User: What is the target, and where does the binder sit?

Expert: It is a thioredoxin domain-containing protein from candidate division MSBL1, possibly just one domain of it. The binder, a nanobody, is modelled against a site made of helices, loops and a strand.

User: The target sequence is: MDDTVELNDKNFVEEVLEHDGPVFVDFWGSWCTACQQMEPVVTELEKKYDGEEIKIGHLNIDKNPQISSKYEIEETPTHILFENGEVVERQMGAMAKRQLEKMFQKVLDG

The starting nanobody, numbered sequentially rather than by an antibody scheme, is: DVQLVESGGGLVQPGGSLRLSCAASESTLSRYLIAWYRQGPGEQRELVAVILSSGITFYADSVKGRFTISRDNAKNMVYLLMSNLRPEDTAVYYCNRRRNAPWGQGTQVTVSS

Backbone model:
Amino acid sequence: MDDTVELNDKNFVEEVLEHDGPVFVDFWGSWCTACQQMEPVVTELEKKYDGEEIKIGHLNIDKNPQISSKYEIEETPTHILFENGEVVERQMGAMAKRQLEKMFQKVLDG
Amino acid sequence: DVQLVESGGGLVQPGGSLRLSCAASESTLSRYLIAWYRQGPGEQRELVAVILSSGITFYADSVKGRFTISRDNAKNMVYLLMSNLRPEDTAVYYCNRRRNAPWGQGTQVTVSS
């Protein structure tokens, strides 16, 4: 079962803010080389944590200006962890798999 | 969990305004996302507006431009200012901090002539 969702301006509130539990959001851009480099790392972690109590979503900032503006996304990729609708951690720029795993473990540890 | 109490509902004519209040009895609201929901006759409960602890707000399309959610941390209150009310806004209104938290009794808003 895949807990990954494509996020947009219309579904963000329902999928992220109303979600009971942690949500990891990958903010990416269409012309973002670092986002392309991160894609396999994020995909690997999605598979590894499939079945865990963490929801993963992806949001294209070029197609979703309302959410991107509200969270002031100034560079991509940007990764934000939400829990119960509030930001728990925010990391701008590409990062190593180990760093992403630390973000996941932080919310899974509760 | 946070215990929340809704108030401020009533009967209002179309085009009128009403301000709903959301209060906590023993908890500080400033740390929480607070959302207003409503449930009309024969309908499922729907999200109306959200305010985050940061002050970021979101609105359902059906109320955007007419409703304003706000928070007053000094008074430990969250408000929903409803303007230009329509008969379809008739519902019981609830505030809550998350979907699986206990629901209050709500406050009835009735828009009719």

Which target residues form the site?

Expert: Val13, Leu17, Glu18, Ile67, Lys70 and Tyr71 lie in helices, Glu86 in a strand, and Asp20, Asn84 and Gly85 in loops. All structures and binding changes here are computed, with none confirmed by measurement. Each candidate carries nanobody substitutions and is compared with the parent sequence, the best design so far.

User: Arg99 in the binder's CDR3 grazes target Glu18. Does R99H improve predicted affinity?

Expert: No, it drops, and no reliable pose emerges. Histidine is shorter and mostly neutral, so it may lose an attraction to the glutamate.

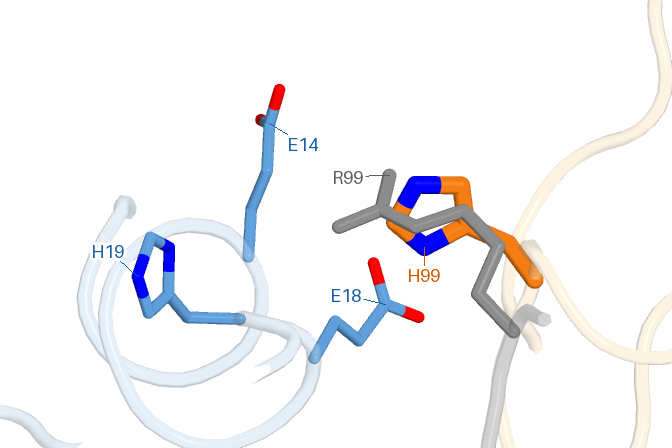
R99H near target Glu14, Glu18 and His19, with the old side chain gray, the new orange and target residues blue. These views use one predicted model apiece and draw its polar contacts as dashes; the text follows the consensus of the predictions, so the two can differ.

User: Is R99W, replacing that same arginine, predicted to be beneficial?

Expert: No, it is detrimental, again without a dependable pose. A bulky, uncharged ring seems a poor partner for an acidic patch.

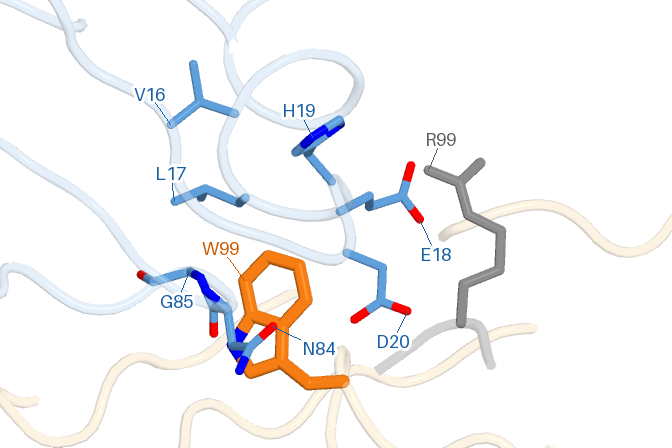
R99W laid onto the parent's pose, near target Leu17, Glu18 and Asp20.

User: Does R99Y weaken or strengthen the modelled grip?

Expert: It weakens it, leaving the placement uncertain. Tyrosine can donate a hydrogen bond, but that apparently cannot replace the charge.

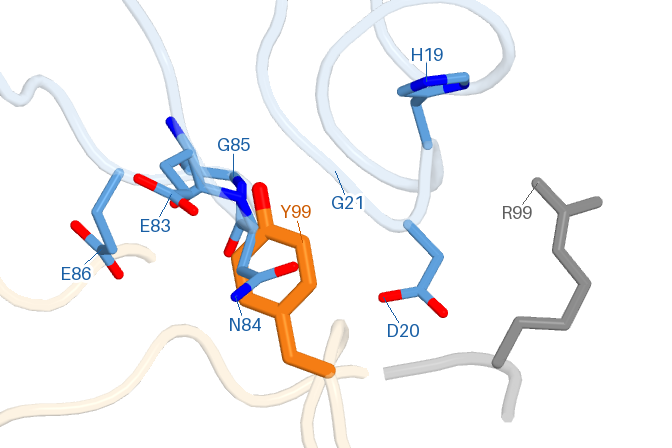
R99Y laid onto the parent's pose, near target Asp20, Asn84 and Glu86.

User: Leu33 in CDR1 rests against target Leu17 and Gly85 and has a backbone hydrogen bond with Glu86. Where does L33M stand?

Expert: Ahead in predicted binding, so it becomes the parent sequence. Methionine keeps the Leu17 contact and the backbone bond. Its flexible, nonpolar chain may fit more comfortably, though it gains no contact.

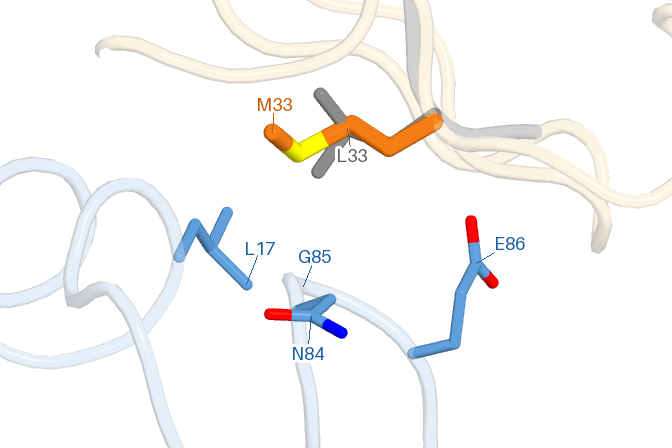
L33M beside target Leu17, Gly85 and Glu86.

User: In this parent, binder Arg99 forms a salt bridge with target Glu18. Does R99V improve affinity?

Expert: No, predicted affinity falls sharply, with no trustworthy pose. Valine cannot form that bridge, which fits the idea that this position needs positive charge and reach.

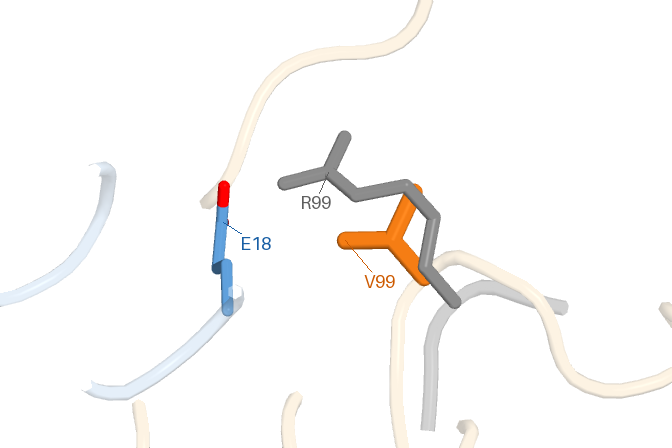
R99V beside target Glu18.

User: Val50 in CDR2 just brushes target Val13. Is V50L beneficial?

Expert: It is computed to be inconsequential and is not kept. The longer leucine reaches target Leu17, without an evident gain.

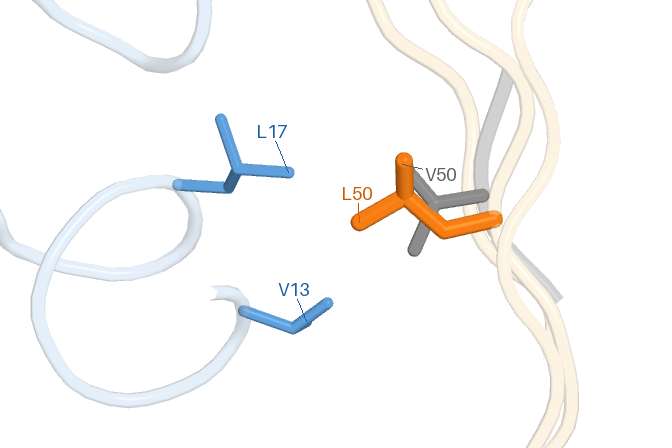
V50L beside target Val13 and Leu17.

User: Leu52 in CDR2 leans on target Leu17. Does L52F weaken or strengthen the grip?

Expert: It greatly weakens the predicted grip, and the pose becomes unreliable. The rigid ring may be too large for the space.

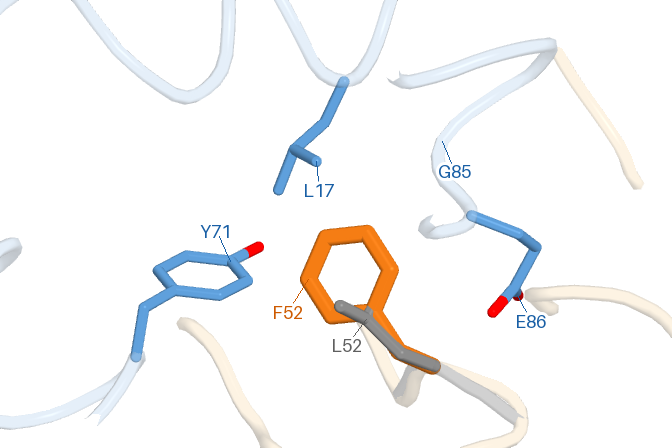
L52F laid onto the parent's pose, near target Leu17, Tyr71 and Glu86.

User: Binder Met33 contacts target Leu17 and Glu86, while Asn100 in CDR3 skims target Asp20. Where does M33S+N100A stand?

Expert: Far behind in the predictions, with no convincing pose. Serine gives up nonpolar bulk and alanine a polar amide, but their effects cannot be separated.

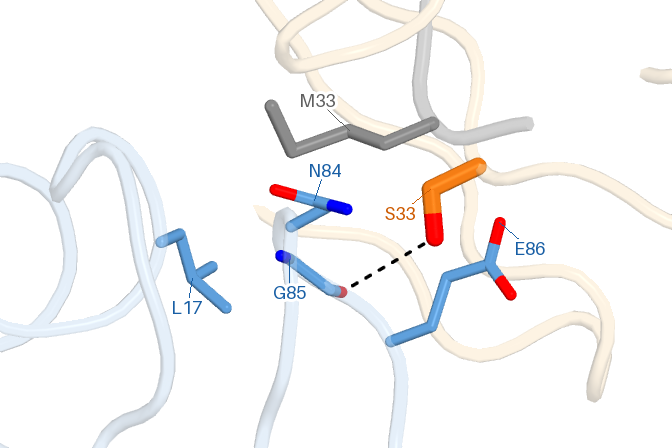
M33S beside target Leu17, Gly85 and Glu86.

User: Ile56 in CDR2 lies against target Lys70 and Tyr71. Does I56Y improve affinity?

Expert: No, predicted affinity drops steeply and no dependable pose is found. Isoleucine probably fits the nonpolar parts of those side chains in a way the larger ring cannot.

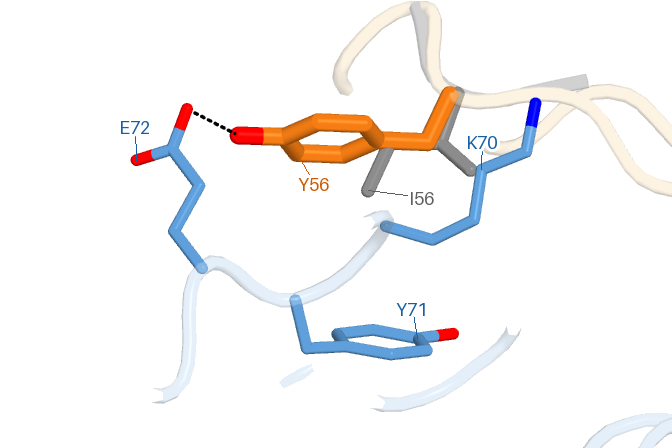
I56Y beside target Lys70, Tyr71 and Glu72.

User: Tyr32 in CDR1 has only slight contact with target Glu86. Is Y32Q beneficial?

Expert: Yes, it is predicted to be beneficial and joins the parent sequence. Glutamine is just as marginal a contact, and binder Arg98 loses a salt bridge with target Asp20, so the contacts do not explain the gain.

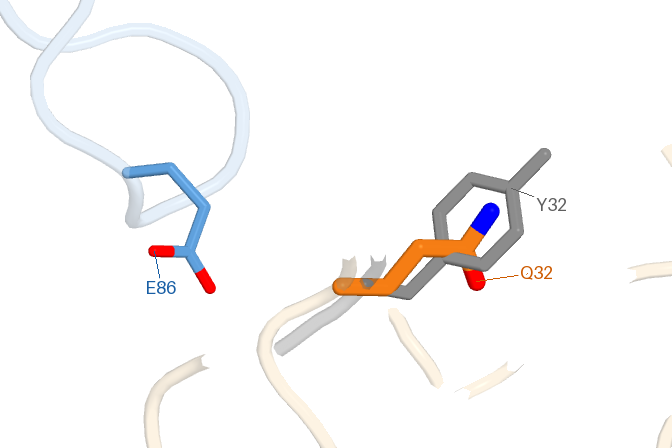
Y32Q beside target Glu86.

User: Back at binder Ile56, against target Lys70 and Tyr71, does I56D weaken or strengthen the grip?

Expert: The modelled grip is much weaker, with no settled pose. Aspartate could in principle pair with the lysine, but nonpolar packing seems to matter more.

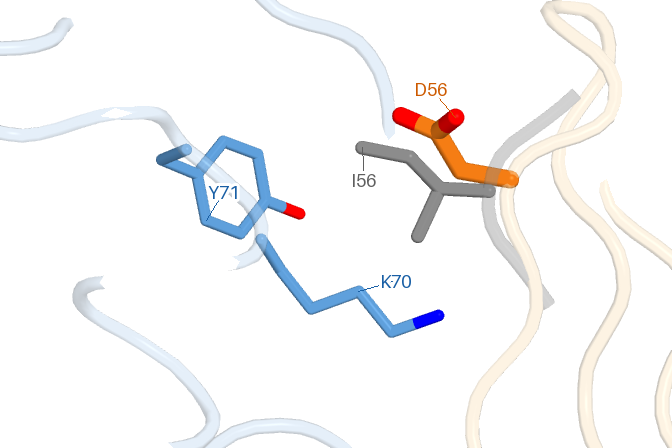
I56D beside target Lys70 and Tyr71.

User: In CDR2, Ser53 makes backbone and side-chain hydrogen bonds with target Glu86, and Phe58 covers target Val13, Leu17, Ile67 and Lys70. Where does S53K+F58L stand?

Expert: Far behind in predicted binding, and without a credible pose. Lysine may crowd its position, or leucine may underfill the hydrophobic patch; either or both could be responsible.

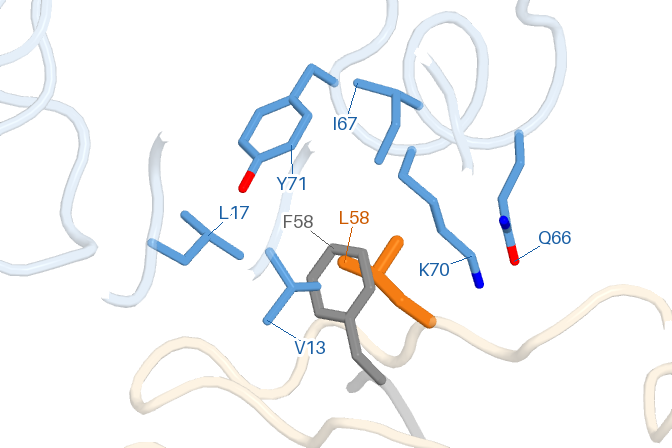
F58L among target Val13, Leu17, Ile67 and Lys70.

User: Binder Leu52 now only grazes target Leu17, Tyr71, Gly85 and Glu86. Does L52T improve affinity?

Expert: Yes, predicted affinity improves, and the substitution is kept. Threonine lightly touches the same residues except Leu17. Given the phenylalanine result, a smaller side chain may suit this spot.

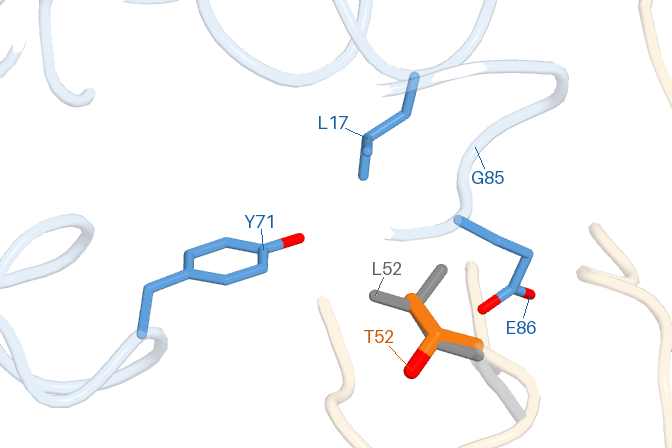
L52T near target Leu17, Tyr71, Gly85 and Glu86.

User: Binder Val50 brushes target Val13 and Leu17, and Ser53 still hydrogen-bonds to target Glu86. Is V50L+S53G beneficial?

Expert: Yes, the pair is predicted to help, and both carry forward. Leucine settles against Leu17, while glycine retains only the backbone bond to Glu86. V50L alone made little difference in an earlier parent, so the gain could come from glycine, the pairing or the changed surroundings.

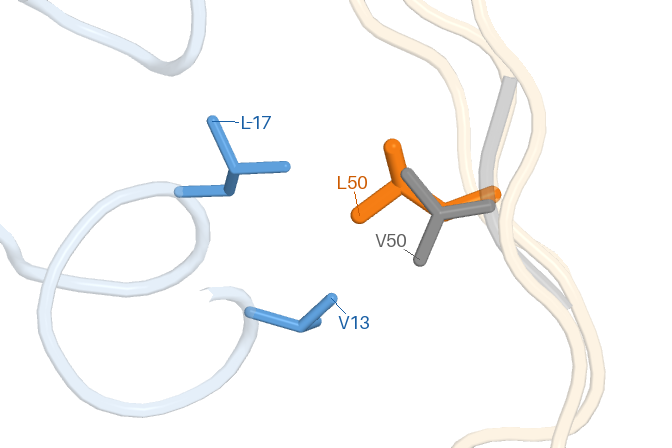
V50L beside target Val13 and Leu17.

User: Ser54 in CDR2 hardly touches target Glu86. Does S54V weaken or strengthen the grip?

Expert: Neither, the computed grip is essentially unchanged, so serine stays. Valine remains just as peripheral, which probably explains the tolerance.

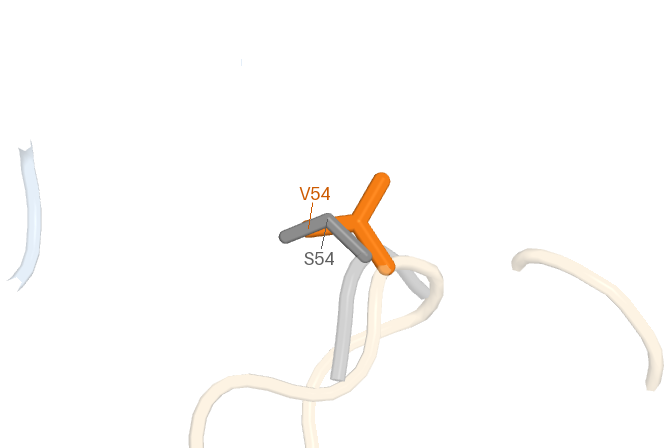
S54V, with no target residue close enough to draw.

User: Binder Met33 sits against target Leu17 and Gly85, with its backbone bond to Glu86. Where does M33H stand?

Expert: Far behind in predicted binding. Histidine keeps that bond and adds hydrogen bonds to the backbone of target Leu17 and Asn84, while binder Tyr37 and Leu47 gain packing on target Glu18 and Val13. These apparently cannot replace methionine's nonpolar fit.

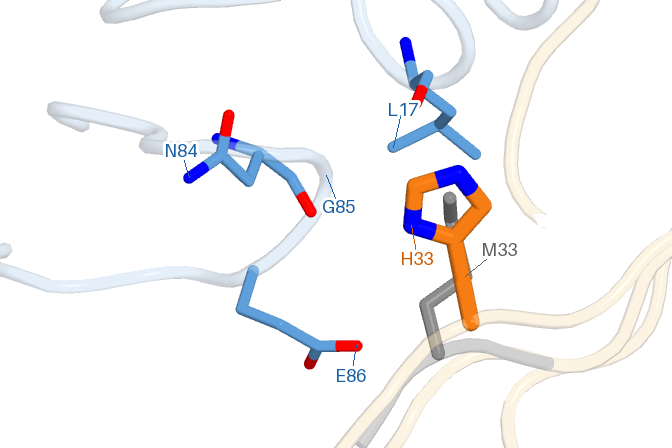
M33H beside target Leu17, Asn84, Gly85 and Glu86.

User: Arg98 in CDR3 skims target Asn84. Does R98G improve affinity?

Expert: No, predicted affinity is steady, and arginine stays. Glycine makes no lasting contact, suggesting that this arginine contributes little in this parent.

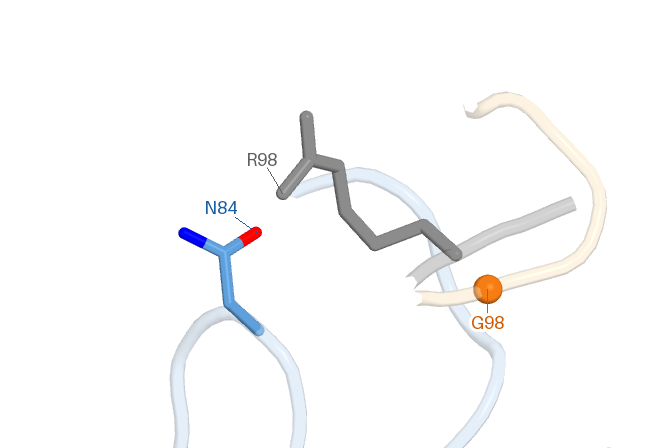
R98G near target Asn84.

User: Binder Ile56 still rests on target Lys70 and Tyr71. Is I56G beneficial?

Expert: No, it is predicted to be strongly detrimental. Glycine has no persistent contact, and binder Met33 loses its packing on target Gly85 and its backbone bond to Glu86. Binder Leu47 and Phe58 pick up target Val13 and Tyr71, respectively, suggesting that the nanobody shifts without isoleucine's support.

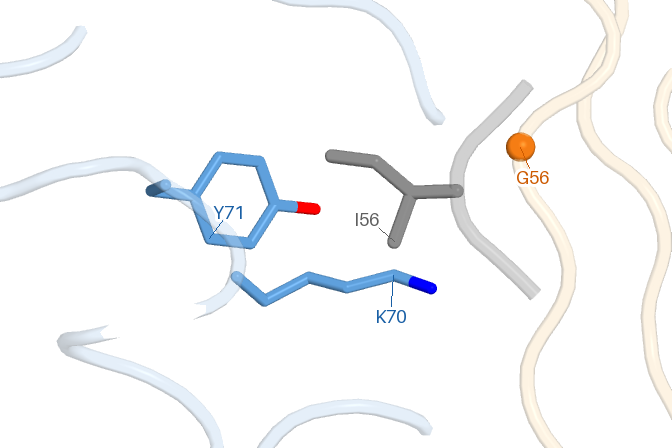
I56G beside target Lys70 and Tyr71.

User: Binder Phe58 spans target Val13, Leu17, Ile67 and Lys70. Does F58N weaken or strengthen the grip?

Expert: It weakens the predicted grip severely, leaving no reliable pose. A small polar amide probably cannot cover this hydrophobic patch.

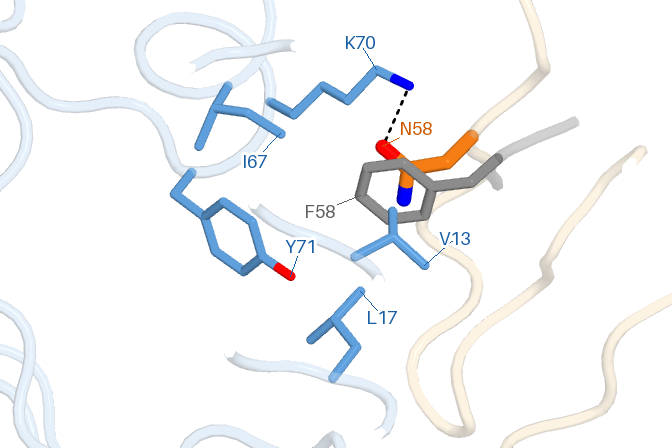
F58N among target Val13, Leu17, Ile67, Lys70 and Tyr71.

User: Which design comes out best overall?

Expert: The one carrying Y32Q+L33M+V50L+L52T+S53G. It is predicted to bind far better than the start, with moderate confidence in its modelled interface.

Its sequence is: DVQLVESGGGLVQPGGSLRLSCAASESTLSRQMIAWYRQGPGEQRELVALITGSGITFYADSVKGRFTISRDNAKNMVYLLMSNLRPEDTAVYYCNRRRNAPWGQGTQVTVSS

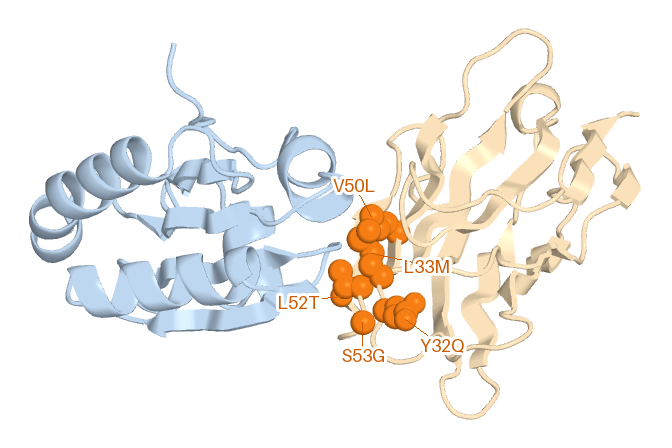
The final complex, with the target pale blue, the binder pale orange and side chains that differ from the start as orange spheres.

User: What does this target want from a binder?

Expert: The predictions favor a nonpolar center: flexible Met33 and aliphatic Leu50 against target Leu17, branched Ile56 against target Lys70 and Tyr71, and aromatic Phe58 across target Val13, Leu17, Ile67 and Lys70.

Polar contacts surround it. Binder Arg99 forms a salt bridge with target Glu18, framework Tyr37 hydrogen-bonds to the same glutamate, and binder Asn100 hydrogen-bonds to target Asp20. Backbone bonds link binder Met33 and Gly53 to target Glu86, and binder Thr57 to target Lys70.

On the binder, the predictions also favor a small threonine at 52 and, for unclear reasons, glutamine at 32, while 54 and 98 appear tolerant. They argue against removing the charge at 99, putting a bulky ring at 52 or 56, shrinking or charging 56, and trading nonpolar packing at 33 or 58 for polar groups.